User: The target is a bacterial STAS/SEC14 domain-containing protein: MLTVKRIGENRLDIALQGKLDAMQMRTALDELVMQSAGIEHGLMLYDIVSFHLPSLSAIGVELSRLPAMLKLVKQFDRVAVLTDKQWIKTVSELEGALFPGLTIKAFERHQQDQAEAWLVG

The starting antibody Fv, with heavy (HC) and light (LC) chains each numbered sequentially, is: VH: EVQLVESGGGLVQPGRSLRLSCTASGFTFIESFMSWVRQAPGKGLEWVAEILNLFFGLHTEYAESVKGRFTISRDDSKSIVYLQMNSLRTEDTALYYCTRVNIYGDEDRNYPSDAMDVWGKGTTVTVSS VL: DIQMTQSPSSVSASVGDRVTITCRASQSINKYLNWYQQKPGKAPKLLIYAASSLQSGVPSRFSGSGSGTDFTLTISSLQPEDFASYFCQQDLGQPFTFGGGTKVEME

Here is the predicted structure of the unmutated complex.
Amino acid sequence: MLTVKRIGENRLDIALQGKLDAMQMRTALDELVMQSAGIEHGLMLYDIVSFHLPSLSAIGVELSRLPAMLKLVKQFDRVAVLTDKQWIKTVSELEGALFPGLTIKAFERHQQDQAEAWLVG
Amino acid sequence: EVQLVESGGGLVQPGRSLRLSCTASGFTFIESFMSWVRQAPGKGLEWVAEILNLFFGLHTEYAESVKGRFTISRDDSKSIVYLQMNSLRTEDTALYYCTRVNIYGDEDRNYPSDAMDVWGKGTTVTVSS
Amino acid sequence: DIQMTQSPSSVSASVGDRVTITCRASQSINKYLNWYQQKPGKAPKLLIYAASSLQSGVPSRFSGSGSGTDFTLTISSLQPEDFASYFCQQDLGQPFTFGGGTKVEME
């Protein structure tokens, strides 16, 4: 399950728990678009609480929405990712390097205060 | 049934090269992470290398003891993972296992595990003069 | 790299005994720990992930506990098929390191 909460005018908090099937991915991406409405120079806190490898059907939904997601990414300046897993930190920061104007930085899950300070600083 | 079958092991001289193959069947290979683990005769287990799936950019990681000499790769169209082993040393002598890495986690655990839930029988590599 | 230290290196036990194996990490790994069983001449088999979660098909006599640096695998009542080597492995980060193993053998 992926939850999206808007915090004030330009921040989203997202938490990922468990496996996303195609329907759950569709619902989550639609909610993300809705909650991002009007955001410019956005900040995101992304908490990866638990993780499962996505199915091919869930990946297919994500790819079908790629143009909308690329547009949405341009609305954000910084994403802080909370995860303890080394490979997730590595791939998240590499992904951020692909998008001009976006910085993705990973923090351990116990470092939320440091992540929040980085987002606003 | 879920299976991993390794091949390509053998006897080689130090400094030579060998390529191991692992053929996967019975599961959706393209979704999985894959790894190699080795076990020297009479010794414990040593993780060697891992390759993520295409969705995560086929990112690879290596044990320090093999970095620069070994290359893990995968062919998703054939469901095969490879280990190219160059500049072999006598300390590379081991039984090499191919493994499927799955990510386990649920709402109650909060600790996603990279667990090697399927192992092949292994293929033996002997590096000797 | 995170070092994993297992003890004891071997234990002699009889069918019906309670067997306890410990694993210590050189730094905190929270619950990012797996346990594997390896019977002679066979490939390892996953028993426990996330320190305490039992893999599907593993008998309930196996249990795992611990967090941080100290972890325990317990076999509540040893069966003949449980004579094997047992390995812990951390999966917090690559390189994924294994403990040295514990051989459980017939007394």

Every structure and binding outcome here comes from computation rather than experiment.

What happens on mutating HC isoleucine 103 to glutamine and LC aspartate 91 to glutamate?

Reply: HC Ile103 lies against target Phe51, His52 and Leu53, while LC Asp91 salt-bridges target Lys85. Predicted binding is weaker, so the starting design remains the parent. The bridge survives, but HC Gln103 keeps only target Leu53, suggesting that a polar amide suits this largely hydrophobic patch poorly.

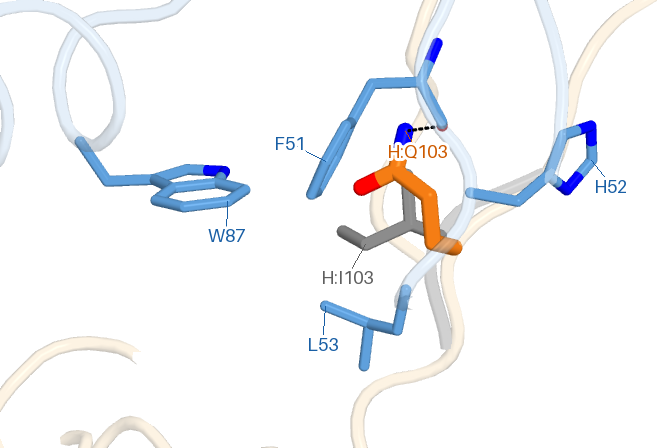
HC isoleucine 103 (gray) to glutamine (orange), with target Phe51, His52 and Leu53 (blue). Each close-up shows one of several predicted models, with close polar atoms joined by dashes; the text follows the consensus of the predictions, so the two can differ.

User: What about LC leucine 92 to glutamine and LC glutamine 94 to phenylalanine?

Reply: LC Leu92 contacts target Asp84 and pairs backbones with target Gln86; LC Gln94 grazes target Gln86 and Trp87. Predicted binding is much weaker. No reliable pose emerges to explain why.

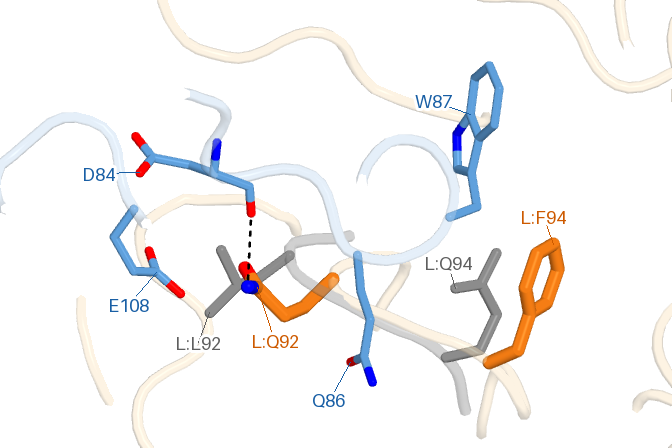
LC leucine 92 to glutamine and glutamine 94 to phenylalanine, near target Asp84, Gln86 and Trp87.

User: And HC glycine 105 to leucine, aspartate 106 to alanine and asparagine 110 to methionine?

Reply: The HC Gly105 backbone hydrogen-bonds to target His52. HC Asp106 skims target Ser50 and His52, and HC Asn110 skims target Val49. Predicted binding is stronger, making this the parent. HC Leu105 trades the hydrogen bond for packing against target Ser50 and His52, while the other two make little contact. Added nonpolar coverage of this loop may help, though no mutation is tested alone.

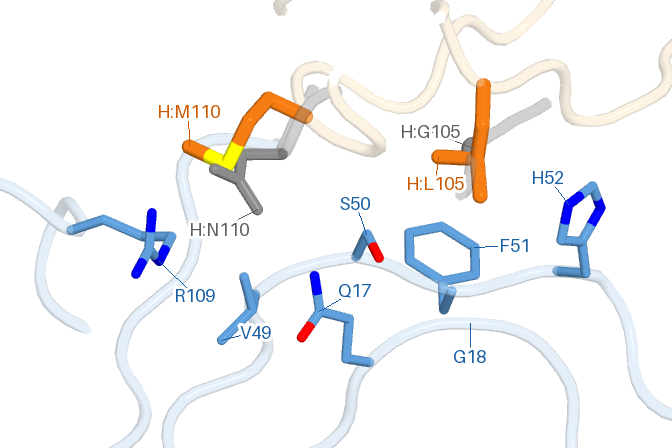
HC glycine 105 to leucine and asparagine 110 to methionine, near target Val49, Ser50 and His52.

User: How about HC leucine 52 to valine, HC isoleucine 103 to tyrosine and LC glycine 93 to tyrosine?

Reply: HC Leu52 touches target Trp87, HC Ile103 covers target Phe51 through Leu53, and LC Gly93 brushes target Gln86. The result is much weaker predicted binding. The pose shifts: HC Tyr103 meets target Trp87 and Ile88, and HC Phe33 loses target Leu53. The added rings may be too bulky for the original arrangement.

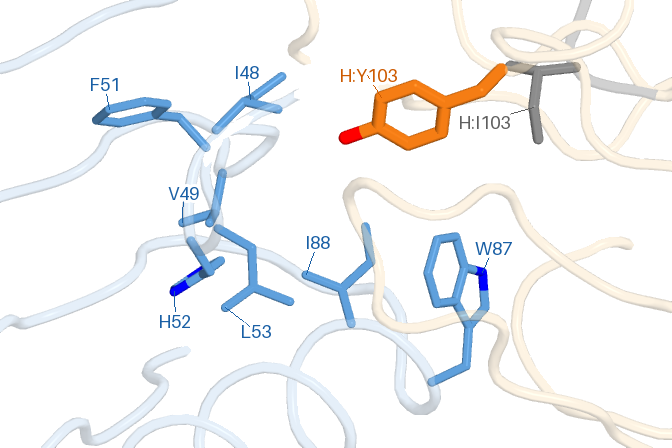
HC isoleucine 103 to tyrosine, with target Phe51, Leu53, Trp87 and Ile88.

User: What of HC glutamate 31 to tryptophan, serine 32 to phenylalanine and phenylalanine 55 to leucine?

Reply: HC Glu31 touches target Ser55 and Leu56, hydrogen-bonding to the latter's backbone. HC Ser32 grazes target Leu53, and HC Phe55 contacts target Pro54, Ile59 and Glu62. Binding is predicted to be much weaker. HC Trp31 spreads across more surface without that hydrogen bond, HC Phe32 finds no steady partner, and HC Leu55 retains only target Pro54. Extra bulk apparently cannot replace the lost interactions.

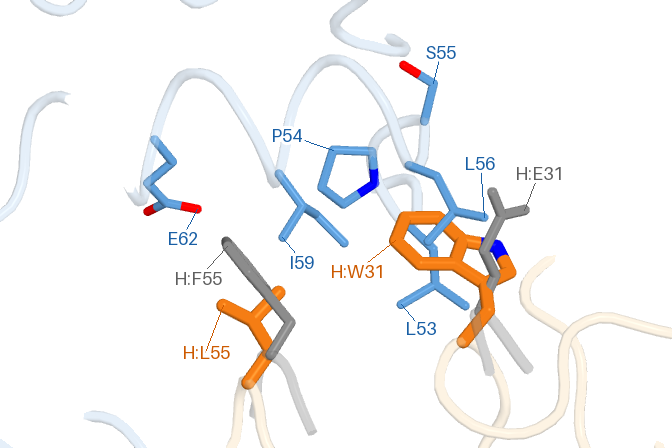
HC glutamate 31 to tryptophan and phenylalanine 55 to leucine, near target Pro54, Leu56 and Ile59.

User: And HC proline 112 to tyrosine with LC glycine 93 to serine?

Reply: HC Pro112 rests on target Phe51, its backbone bonding to target Lys85; LC Gly93 hardly reaches target Gln86. This design has stronger predicted binding and becomes the parent. HC Tyr112 keeps the bond and contacts target Ser50, Phe51, Lys85 and Ile88, while LC Ser93 meets target Gln86. The ring plausibly helps by spanning two target loops, although serine may contribute.

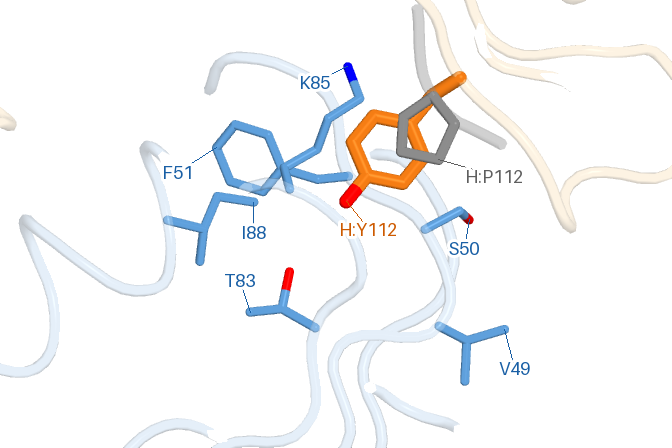
HC proline 112 to tyrosine, with target Ser50, Phe51, Lys85 and Ile88.

User: What follows from HC phenylalanine 55 to proline and arginine 109 to glutamate?

Reply: HC Phe55 contacts target Pro54, Ile59 and Glu62. HC Arg109 touches target Gln17 and makes backbone hydrogen bonds to it and target Ser50. Predicted binding is stronger, and both mutations pass into the parent. HC Pro55 keeps only target Ile59, HC Glu109 keeps the bond to target Ser50, and HC Phe56 gains target Leu53. The contacts do not readily explain the gain; proline might stiffen its loop.

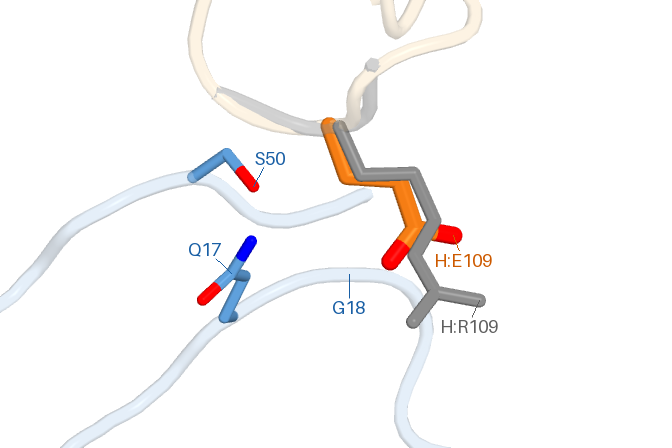
HC arginine 109 to glutamate, with target Gln17, Gly18 and Ser50.

User: How about HC leucine 105 to isoleucine and LC asparagine 30 to threonine?

Reply: HC Leu105 now contacts target Gly18, Phe51 and His52; LC Asn30 skims target Asp84. Predicted binding is essentially unchanged, so the parent stays. HC Ile105 reaches the same residues and LC Thr30 makes no lasting contact, suggesting that either aliphatic isomer fits.

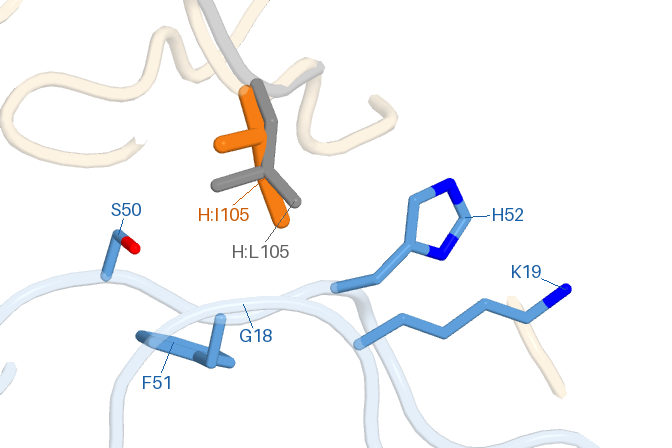
HC leucine 105 to isoleucine, with target Gly18, Phe51 and His52.

User: And HC tyrosine 112 to tryptophan with LC glutamine 94 to tryptophan?

Reply: HC Tyr112 lies against target Ser50, Phe51 and Lys85, and LC Gln94 against target Trp87. Predicted binding comes out weaker. Both keep those partners, and LC Trp94 adds target Gln86 and Thr90. However, HC Leu52, His59 and Leu105 lose target Trp87, Val91 and Phe51, respectively, so the larger rings may displace neighboring contacts.

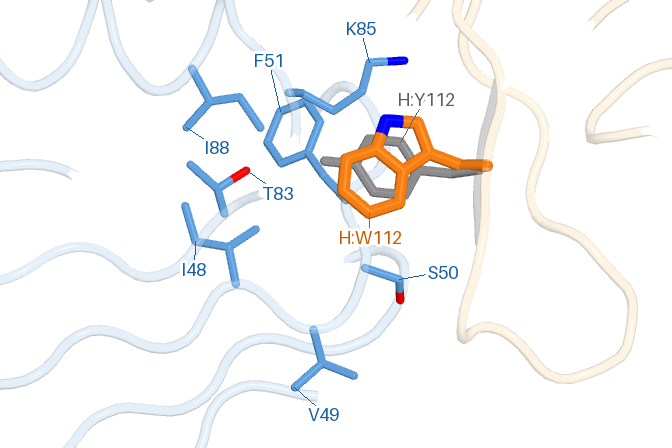
HC tyrosine 112 to tryptophan, with target Ser50, Phe51 and Lys85.

User: What about HC leucine 105 to tryptophan and LC serine 93 to leucine?

Reply: HC Leu105 covers target Gly18, Phe51 and His52, while LC Ser93 brushes target Gln86. Predicted binding is far weaker. Crowding is possible, but there is no dependable pose to show it.

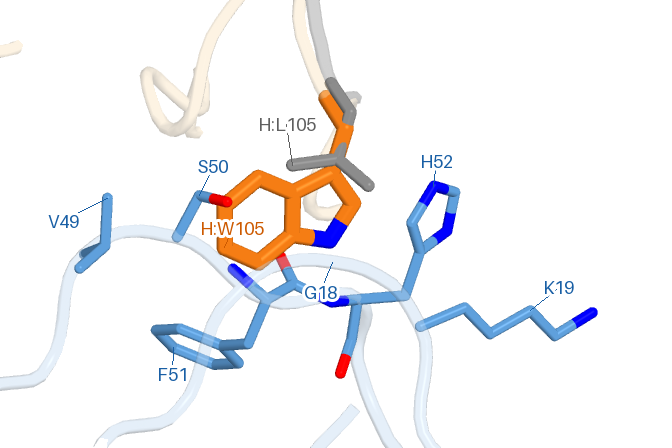
HC leucine 105 to tryptophan, overlaid on the parent's pose near target Gly18, Phe51 and His52.

User: And HC glutamate 31 to histidine with proline 55 to tryptophan?

Reply: HC Glu31 bonds to the target Leu56 backbone, and HC Pro55 touches target Ile59. This pair gives much weaker predicted binding, with no trustworthy pose. Both designs replacing HC Glu31 fare poorly, hinting that its carboxylate matters, though both also alter HC position 55.

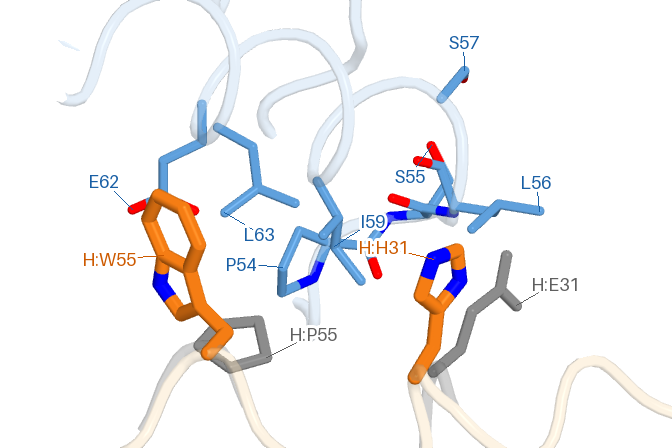
HC glutamate 31 to histidine and proline 55 to tryptophan, overlaid on the parent's pose near target Leu56 and Ile59.

User: What happens with HC phenylalanine 33 to tyrosine and LC glutamine 94 to alanine?

Reply: Both original residues touch target Trp87, and HC Phe33 also meets target Leu53. Predicted binding becomes much weaker, and the placement is uncertain. A hydroxyl may be unwelcome in this hydrophobic contact, or alanine may be too short.

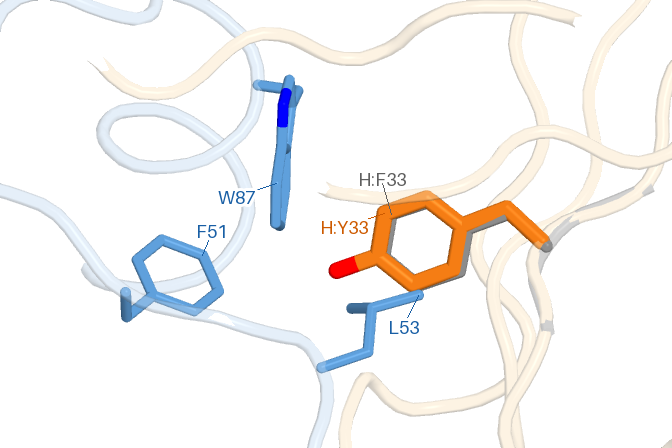
HC phenylalanine 33 to tyrosine, overlaid on the parent's pose near target Leu53 and Trp87.

User: And HC phenylalanine 33 to isoleucine with LC glutamine 94 to glycine?

Reply: The same contacts with target Leu53 and Trp87 are involved. Again predicted binding is much weaker, without a credible pose. Packing around target Trp87 may be exacting, but the two positions' effects cannot be separated.

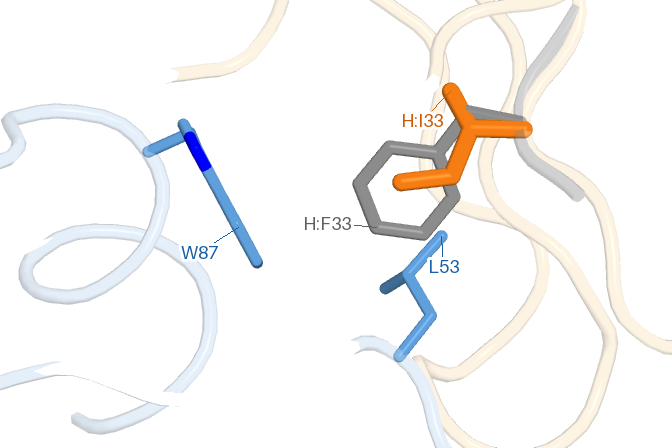
HC phenylalanine 33 to isoleucine, overlaid on the parent's pose near target Leu53 and Trp87.

User: How about HC isoleucine 30 to serine, LC aspartate 91 to asparagine and LC serine 93 to glycine?

Reply: HC Ile30 touches target Leu56, LC Asp91 salt-bridges target Lys85, and LC Ser93 grazes target Gln86. Predicted binding is far weaker than the parent's. The pose is unresolved, but losing both a hydrophobic side chain and a charge partner is a plausible cause.

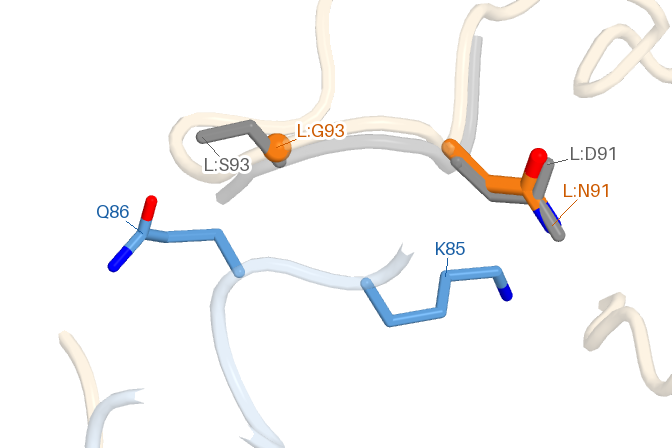
LC aspartate 91 to asparagine and serine 93 to glycine, overlaid on the parent's pose near target Lys85 and Gln86.

User: Which design is best overall?

Reply: The seventh, carrying HC Pro55, Leu105, Ala106, Glu109, Met110 and Tyr112, plus LC Ser93. Its interface is confidently modelled, and predicted binding is much stronger than at the start.

Its sequence is: VH: EVQLVESGGGLVQPGRSLRLSCTASGFTFIESFMSWVRQAPGKGLEWVAEILNLPFGLHTEYAESVKGRFTISRDDSKSIVYLQMNSLRTEDTALYYCTRVNIYLAEDEMYYSDAMDVWGKGTTVTVSS VL: DIQMTQSPSSVSASVGDRVTITCRASQSINKYLNWYQQKPGKAPKLLIYAASSLQSGVPSRFSGSGSGTDFTLTISSLQPEDFASYFCQQDLSQPFTFGGGTKVEME

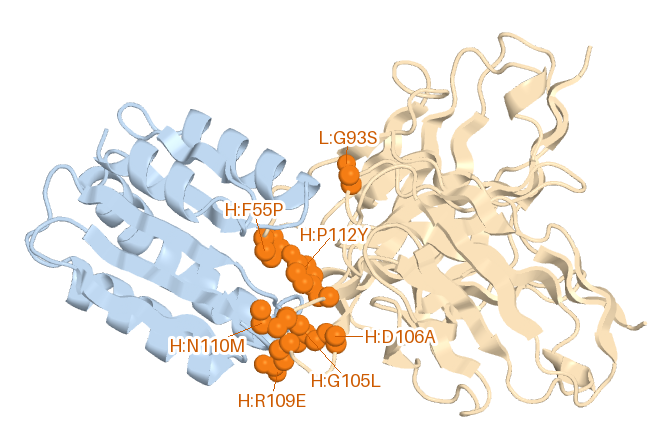
The final complex, with the target pale blue, the binder pale orange and mutated side chains as orange spheres.

User: What does this target want from a binder?

Reply: The predictions favor hydrophobic coverage of target Phe51, Leu53 and Trp87, supplied by HC Phe33, Leu52, Phe56 and Ile103. Alongside these, they favor leucine or isoleucine at HC 105 and a tyrosine at HC 112 spanning target Phe51 and Lys85.

The favored polar anchors are acidic: HC Glu31 at the target Leu56 backbone, and HC Asp114 and LC Asp91 at target Lys85. HC Ile30, LC Leu92 and LC Gln94 also appear worth keeping.

Designs with glutamine or tyrosine at HC 103, replacements for HC Phe33, or added tryptophans all have weaker predicted binding. Because the mutations come in groups, each single-position preference remains an inference.